The target is a Bet v I/Major latex protein domain-containing protein from Gossypium.

Target sequence: MGVVTYEFEVTSPVAPTRLFKAFVLEGLPFQYMKHMIGGHDENNLSYSYSLIEGGPLGDKLEKISYENQFVAAASGRSVCKSSIKFYTVGDYVITEDEIKALIQRSEVVYKAIEAFLLANPDACN

Starting antibody Fv, with its heavy chain (HC) and light chain (LC) each numbered sequentially: VH: QVQLVQSGAEVKKPGASVKVSCKASGYTFTNQDINWVRQATGQGLEWMGWINPDNGNKGYAQKFQGRVTMTRNTSISTAYMELSSLRSEDTAVYYCARFSEFIGHFGAAYWGQGTTVTVSS VL: QSVLTQPPSVSAAPGQKVTISCSGSSSNFRHSFVSWYQQLPGTAPKLLIYDNIFRASGIPDRFSGSKSGTSATLGITGLQTGDEADYYCGTFEFSKILRNVFGGGTKLTVL

Backbone model:
């Protein structure tokens, strides 16, 4: 069993408290997200979750863990800092294409929440 | 073993309504949206809308606004799609589908068997 | 609203490789996921590929997906006569609500 870690960032014009509220507290627009969140810290705008079965796990991955934090940036913008840990089964080596796809997956989720909040200015204030 | 089992075929006259059911099993029904997709004979897949079974929220494709109603009964793990003011072009196979439980997974991994609705005068 | 464009048909001989393209018209296509479905005659669609590149459970590795820019591609190698089906790409767009979008479909003929 091995553990491989990748870090990345996603920027947004939306304030970090709005992103945190929508994604972590409300689970918008993806209701299943709030059912998957294992823990969060409203003071640090951080949260974590893990996938222990299903999806891209197949028989090659035992677990995928995500650790995330929304950080304020200039002009009221946000940076979401993310860390993904892959817990591999046996000697499996995760490919560069798989890593890129899973990072892109996280970016897609954040951009969907951003688009929702921009289209709904009264939400999560 | 997630399963989505739909109600049987329907024959309707123009102007009537049809209500198709989709009974879910093998997972917690309220954890995932149910999507409805239809397919006319020899045509492609057409997304109709989704319902959130936990709170009843829904999102409809613009084409069906005003004619479609999506509901659920959580006590029997069943979603419903009702289409009113039926026309001959509504003749199609109607599917319910569920996305995977994996976060951010946008592929419809589980499909019902389909319900044929025929609208004929 | 986004439109997904697929060729209406493709064909190849048994044992060969075929690719099926899916093109998005919106600038947001880069930030979306593409899924691929196989539909055999008289059956419900079956998920082949989700999240651009990942195979669904039970799908052999001769099916592959890729995505770059405004285009996604389904690849099928070692073509078999049982692969003759309709193939759909799907994606999402997000404005006020999450919307799912399907391509028009591609009929694969194995000659």
């Amino acid at each position: 069993m091995g553990v491989v870690t990748y870090e990345f960032e996603v920027t947004s014009p939306v304030a970090p408290t709005r992103l945190f509220k929508a994604f972590v507290l409300e689970g918008l627009p993806f209701q299943y997200m709030k059912h998957m969140i294992g823990g969060h810290d409203e003071n640090n705008l951080s949260y974590s979750y893990s996938l222990i079965e299903g999806g891209p796990l197949g028989d090659k991955l035992e677990k995928i863990s995500y650790e995330n934090q929304f950080v304020a940036a200039a002009s009221g913008r946000s940076v979401c800092k993310s860390s993904i840990k892959f817990y591999t089964v046996g000697d499996y080596v995760i490919t560069e294409d798989e890593i890129k796809a899973l990072i892109q997956r996280s970016e897609v989720v954040y951009k969907a929440i951003e688009a929702f909040l921009l289209a709904n200015p009264d939400a999560c204030n | 073993q997630v399963q989505l089992v739909q109600s049987g075929a329907e024959v309707k006259k123009p102007g009537a309504s049809v209500k198709v059911s989709c009974k879910a099993s093998g997972y917690t029904f309220t954890n995932q949206d149910i999507n409805w997709v239809r397919q006319a004979t020899g045509q492609g897949l057409e997304w109709m809308g989704w319902i959130n079974p936990d709170n009843g929220n829904k999102g409809y494709a613009q084409k069906f606004q005003g004619r479609v109603t999506m509901t659920r009964n959580t006590s029997i793990s069943t979603a419903y799609m009702e289409l009113s003011s039926l026309r001959s072009e509504d003749t199609a196979v109607y599917y319910c589908a569920r996305f995977s439980e994996f976060i951010g997974h946008f592929g419809a991994a589980y499909w019902g068997q389909g319900t044929t609705v025929t609208v004929s005068s | 609203q986004s439109v997904l464009t697929q060729p209406p048909s493709v064909s190849a001989a048994p044992g060969q490789k075929v690719t099926i393209s899916c093109s998005g018209s919106s600038s947001n296509f880069r930030h979306s996921f593409v899924s691929w479905y196989q539909q055999l005659p008289g059956t419900a669609p079956k998920l082949l590929i989700y999240d651009n590149i990942f195979r669904a459970s039970g799908i052999p590795d001769r099916f592959s997906g890729s995505k770059s820019g405004t285009s996604a591609t389904l690849g099928i190698t070692g073509l078999q006569t049982g692969d003759e089906a309709d193939y759909y790409c799907g994606t999402f767009e997000f404005s006020k609500i999450l919307r799912n979008v399907f391509g028009g479909g591609t009929k694969l003929t194995v000659l």

Every structure and every change in binding described here is a prediction; none comes from measurement.

What does LC F94L do to the starting design, our first template? It ranks lower and is dropped. LC Phe94, in CDR-L3, rests against a nonpolar patch formed by target Pro29, Ala112, Ala115 and Phe116. Leucine may fit that patch less well, but the variant cannot be placed reliably on the target, so its contacts are unknown.

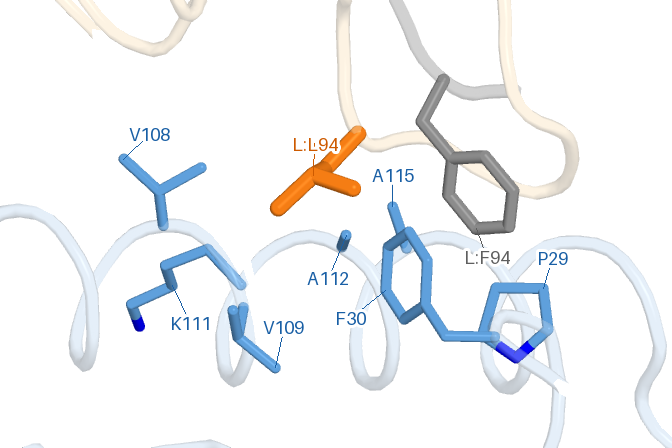
LC F94L, laid onto the template's pose near target Pro29, Ala112 and Ala115, with the old side chain gray, the new one orange and target residues blue. Here and below, any dashes link polar atoms that lie close in one sampled model; the description keeps to bonds found in a majority of the models.

How does HC I103V + G104R fare? It is predicted to be tolerated, without gain, and the template stays. HC Ile103 packs against target Tyr32 and Met36 and makes a backbone hydrogen bond to target Arg105. Valine only grazes them, but HC Arg104 takes over the packing. One substitution may offset the other, although the binder also shifts position.

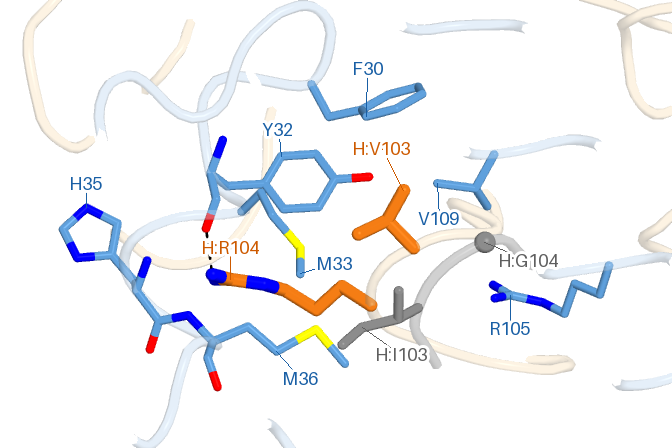
HC I103V + G104R beside target Tyr32, Met36 and Arg105.

What happens when two phenylalanines are replaced, in HC F102P + LC F33L? Predicted affinity increases, and this becomes the template. HC Phe102 lies against target Leu51, Gly55 and Arg105, whereas proline merely brushes target Met36. LC Leu33 keeps the ring's contacts with target Arg105 and Val108, and HC Asn31 gains target His35. Proline may hold CDR-H3 in a useful shape, but neither substitution can be credited alone.

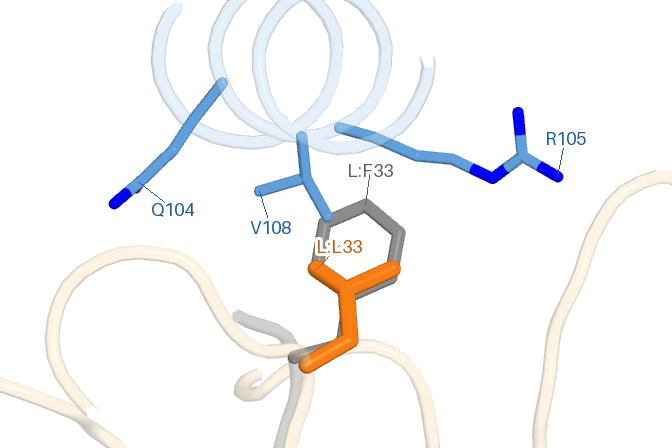
LC F33L beside target Gln104, Arg105 and Val108.

Where does HC T30Y rank? About level with the template, which stays. HC Thr30 grazes target Gln31, and tyrosine finds no stable partner, so its extra surface apparently goes unused. Elsewhere, HC Ile103 trades target Gly54 for Tyr49.

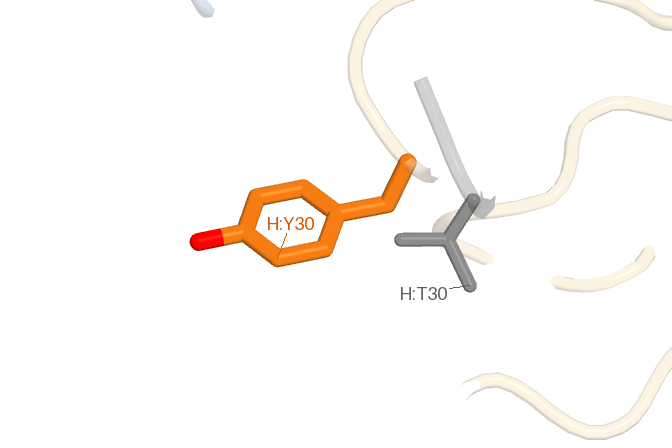
HC T30Y, with no target residue near enough to draw.

What is the effect of HC N31T + N52Q? Predicted affinity hardly moves, and the pair is not kept. HC Thr31 packs against target His35 as asparagine does. HC Gln52 still touches target Gln31 but lacks the hydrogen bond made by HC Asn52, which suggests that this bond is dispensable here.

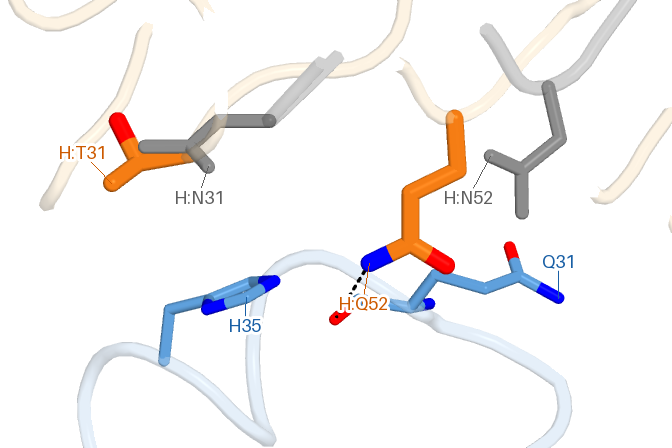
HC N31T + N52Q beside target Gln31 and His35.

How does HC I103L + LC L33Y compare? It comes out behind in the prediction and is discarded. HC residue 103 moves from target Glu53 and Gly54 to Met33. LC Tyr33 retains target Arg105 and Val108 and adds a hydrogen bond to the arginine's backbone, while HC Phe106 loses target Val109. Disturbed packing may outweigh the new bond, and either substitution could be responsible.

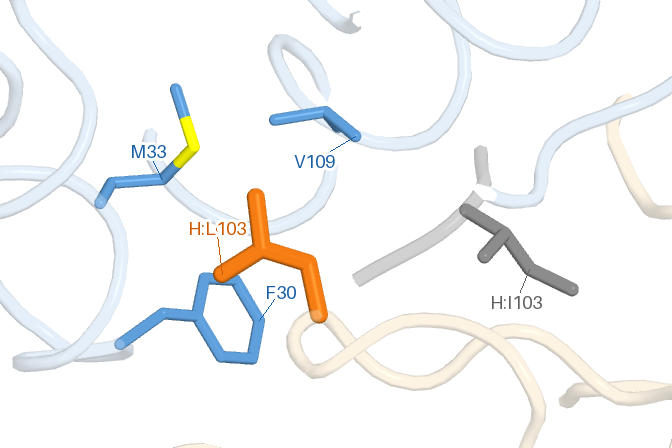
HC I103L near target Phe30, Met33 and Val109, with the old binder laid onto the new pose.

What follows from HC G104V + LC N28D? The modelled interface improves, and both are carried forward. HC Gly104 makes a backbone hydrogen bond to target Arg105; valine instead lightly touches that residue and target Met36, Leu51, Gly54 and Pro56. Nearby, HC Glu101 gains target Met36 and HC Pro102 gains target Phe30. A branched side chain may steady the loop against this largely nonpolar surface. LC residue 28 has no lasting contact before or after, though an indirect contribution remains possible.

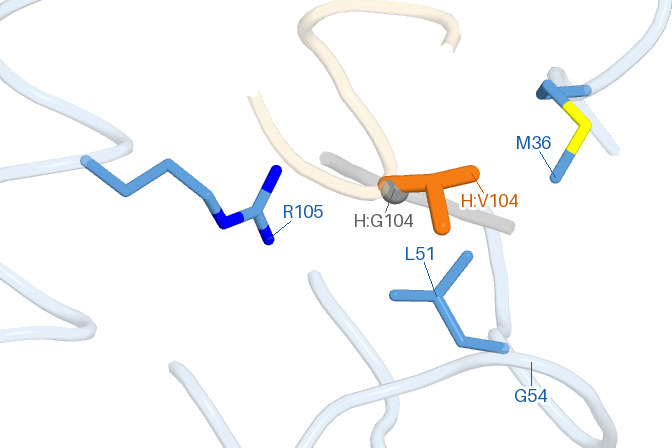
HC G104V beside target Met36, Leu51, Gly54 and Arg105.

How does the template respond to HC N31Y + LC I53A? Predicted affinity decreases sharply, so neither is kept. HC residue 31 packs against target His35 in both versions. LC Ile53 spans target Asp97, Glu98 and Ala101, while alanine reaches only Asp97. Lost coverage of this helix is a plausible cause, although the step does not separate it from the tyrosine's effect.

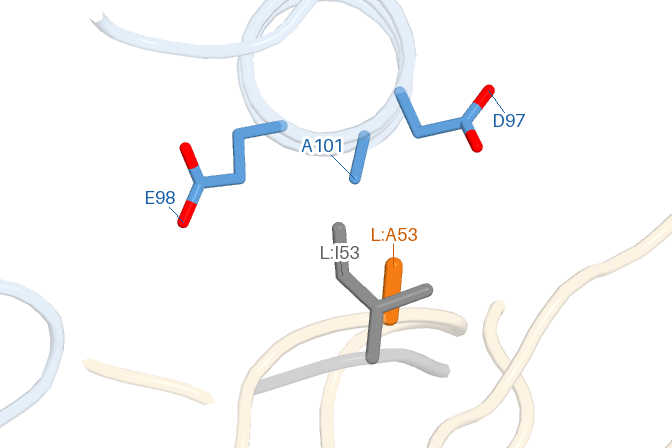
LC I53A beside target Asp97, Glu98 and Ala101.

What does HC I103V do on its own? It is predicted to be tolerated, and the template is unchanged. HC Ile103 now contacts target Met33, Met36 and Tyr49, with a backbone hydrogen bond to target Arg105. Valine keeps only Met36, so isoleucine's longer reach seems to contribute little.

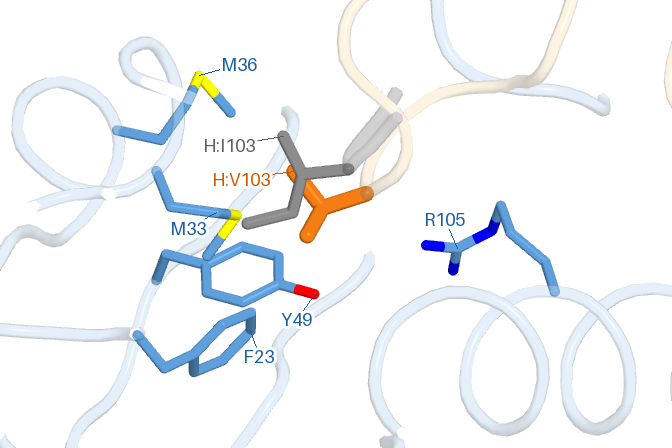
HC I103V beside target Met33, Met36, Tyr49 and Arg105.

Where does HC S100R + LC Y50P land? It ranks lower and is set aside. LC Tyr50, a framework residue, hydrogen-bonds to the backbone of target Gly55 and leans on target Pro56. Proline, lacking both the hydroxyl and the reach, does neither. HC residue 100 only exchanges a glancing touch of target Tyr32 for one of Gly54. Losing the tyrosine is the likelier cause, though the arginine may also unsettle CDR-H3.

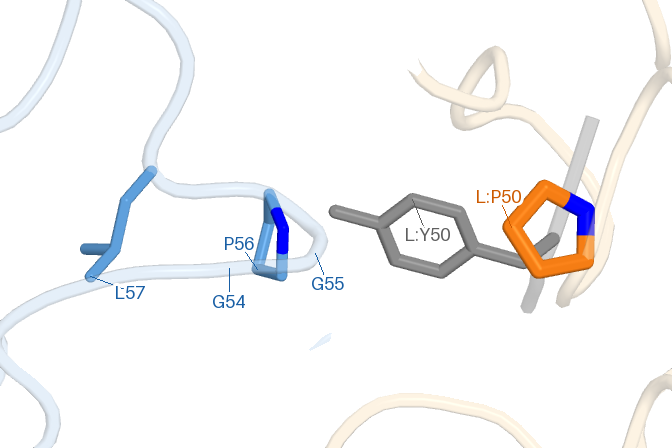
LC Y50P beside target Gly54, Gly55, Pro56 and Leu57.

What comes of HC D54N + LC E93D? The pair is predicted to be damaging and is dropped. HC Asp54 just reaches target Gln31, while asparagine has no stable contact, and neither version of LC residue 93 has one. Elsewhere, HC Thr30 loses its backbone hydrogen bond to target Gln31, and LC Leu98 loses target Phe30. Contacts at the substituted positions do little to explain the result.

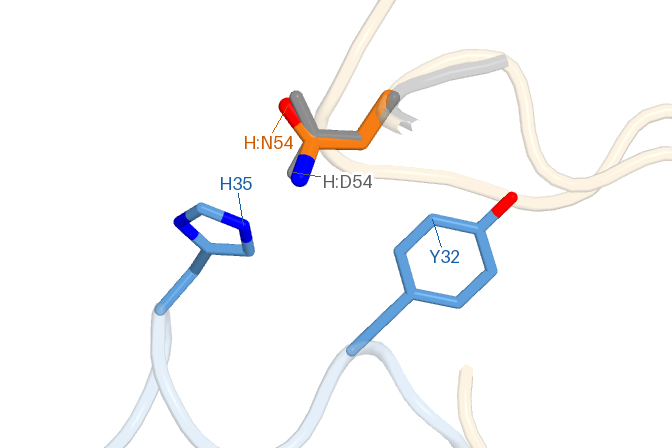
HC D54N near target Tyr32 and His35, with the old binder laid onto the new pose.

How does HC N57Y fare? It comes out ahead in the prediction and becomes the template. HC Asn57, in CDR-H2, has no lasting partner, whereas tyrosine packs against target Leu28, Pro29 and Phe116. HC Trp50 also gains target Pro29, and HC Asp54 forms a hydrogen bond to target Gln31. The ring probably helps by covering exposed hydrophobic surface, which the tyrosine at HC position 30 does not find.

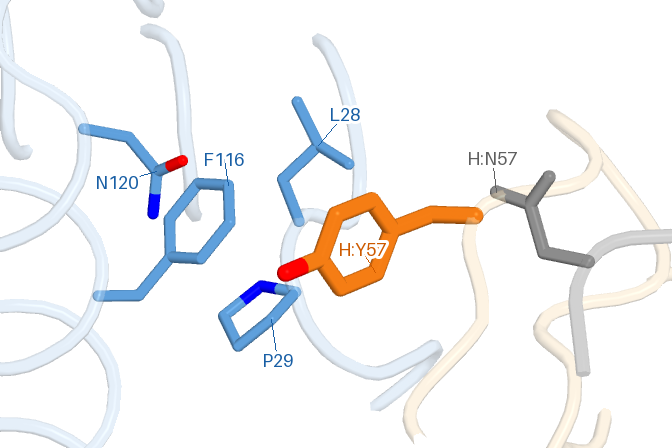
HC N57Y beside target Leu28, Pro29, Phe116 and Asn120.

What does LC L33Y do alone? The modelled interface deteriorates greatly, and leucine stays. LC Leu33 sits against target Gln104, Arg105 and Val108. Tyrosine hydrogen-bonds to the backbone of target Ala101 and Arg105 but leaves Val108, and LC Asp51 stops packing against that arginine. Both steps with tyrosine here rank lower despite added hydrogen bonding, suggesting that a compact aliphatic side chain fits this helix better.

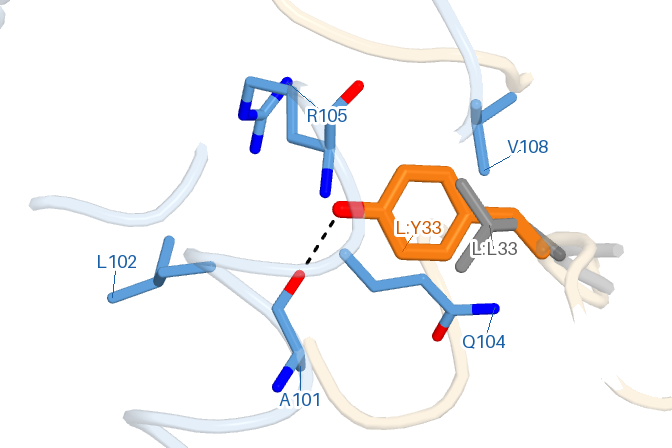
LC L33Y beside target Ala101, Gln104, Arg105 and Val108.

How does HC I103H + LC F94P compare? It ranks about the same and is not adopted. HC His103 exchanges isoleucine's contact with target Met33 for target Leu51 and a backbone hydrogen bond to target Arg105. LC Pro94 keeps target Val108 and Lys111 but gives up Ala112, while LC Ile97 gains target Pro29 and Ala115. This neighbour may compensate for the missing ring.

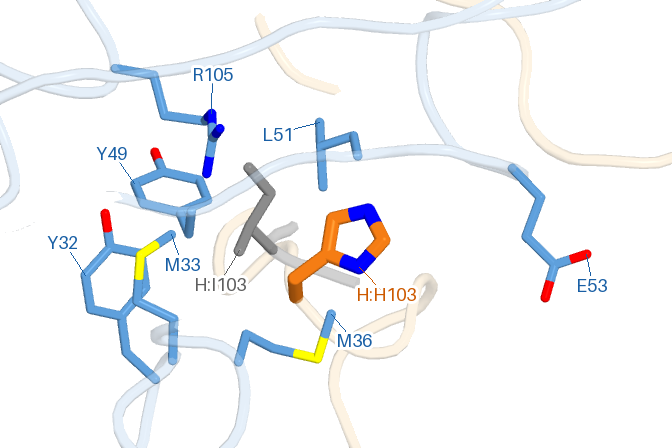
HC I103H beside target Met33, Leu51 and Arg105.

What is the result of HC Q32T + LC I53Y? It ranks far lower, and the template stands. HC residue 32 only skims the target either way. LC Ile53 packs against target Glu98 and Ala101, but tyrosine makes no steady contact, and LC His31 and Ser32 lose their backbone hydrogen bonds to target Gln104. Together with the alanine result, this suggests that LC position 53 needs a medium-sized side chain, though neither substitution is tested alone.

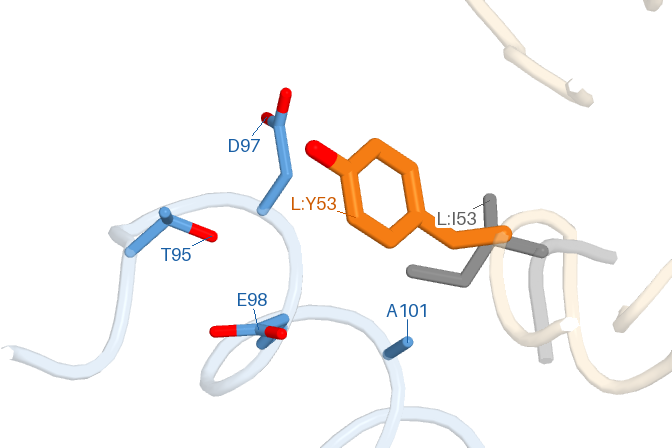
LC I53Y beside target Asp97, Glu98 and Ala101.

What happens with HC N31D + LC F94P? It comes out level in the prediction and is not kept. HC Asn31 packs against target His35, which aspartate only brushes. LC Pro94 again holds target Val108 and Lys111 without Ala112, and LC Ile97 gains target Ala115 and Phe116, consistent with the same compensation.

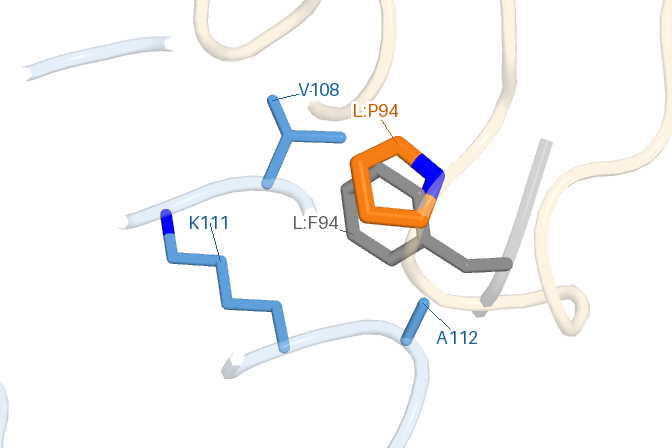
LC F94P beside target Val108, Lys111 and Ala112.

The best design overall carries HC N57Y + F102P + G104V and LC N28D + F33L. It ranks far higher than the start, and its interface is modelled with confidence.

Final sequence: VH: QVQLVQSGAEVKKPGASVKVSCKASGYTFTNQDINWVRQATGQGLEWMGWINPDNGYKGYAQKFQGRVTMTRNTSISTAYMELSSLRSEDTAVYYCARFSEPIVHFGAAYWGQGTTVTVSS VL: QSVLTQPPSVSAAPGQKVTISCSGSSSDFRHSLVSWYQQLPGTAPKLLIYDNIFRASGIPDRFSGSKSGTSATLGITGLQTGDEADYYCGTFEFSKILRNVFGGGTKLTVL

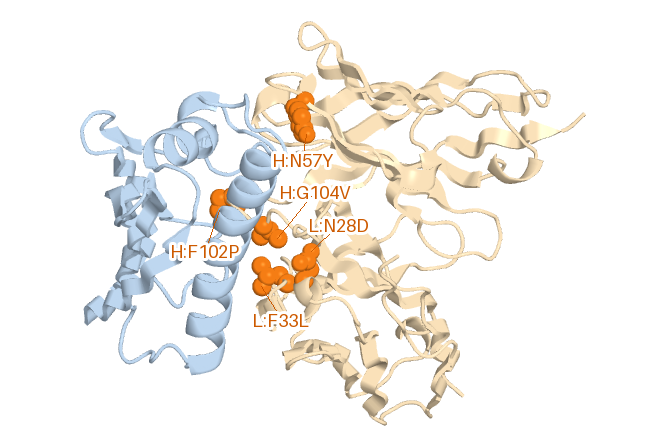
The whole final complex, with the target pale blue, the binder pale orange and side chains that differ from the start as orange spheres.

The predictions favor a binder that covers both the target's Leu28 to Gln31 loop and its helix from Asp97 to Phe116. At the loop, they favor an aromatic ring at HC position 57, the one isolated gain, with polar HC Asp33, Asn52 and Asp54 supplying hydrogen bonds nearby. Along the helix, they favor medium aliphatic side chains at LC positions 33 and 53, flanked by LC Phe54, LC Phe92 and HC Phe106, while LC Asp51 forms a salt bridge with target Arg105. LC Tyr50 covers target Pro56. In CDR-H3, HC Pro102 and Val104 each belong to a favored pair, and HC position 103 accepts valine or histidine.

The predictions argue against tyrosine at LC position 33 and leucine at LC position 94, although proline is tolerated at the latter in combination. On the weaker evidence of paired substitutions, they also disfavor alanine or tyrosine at LC position 53, proline at LC position 50, and HC D54N + LC E93D.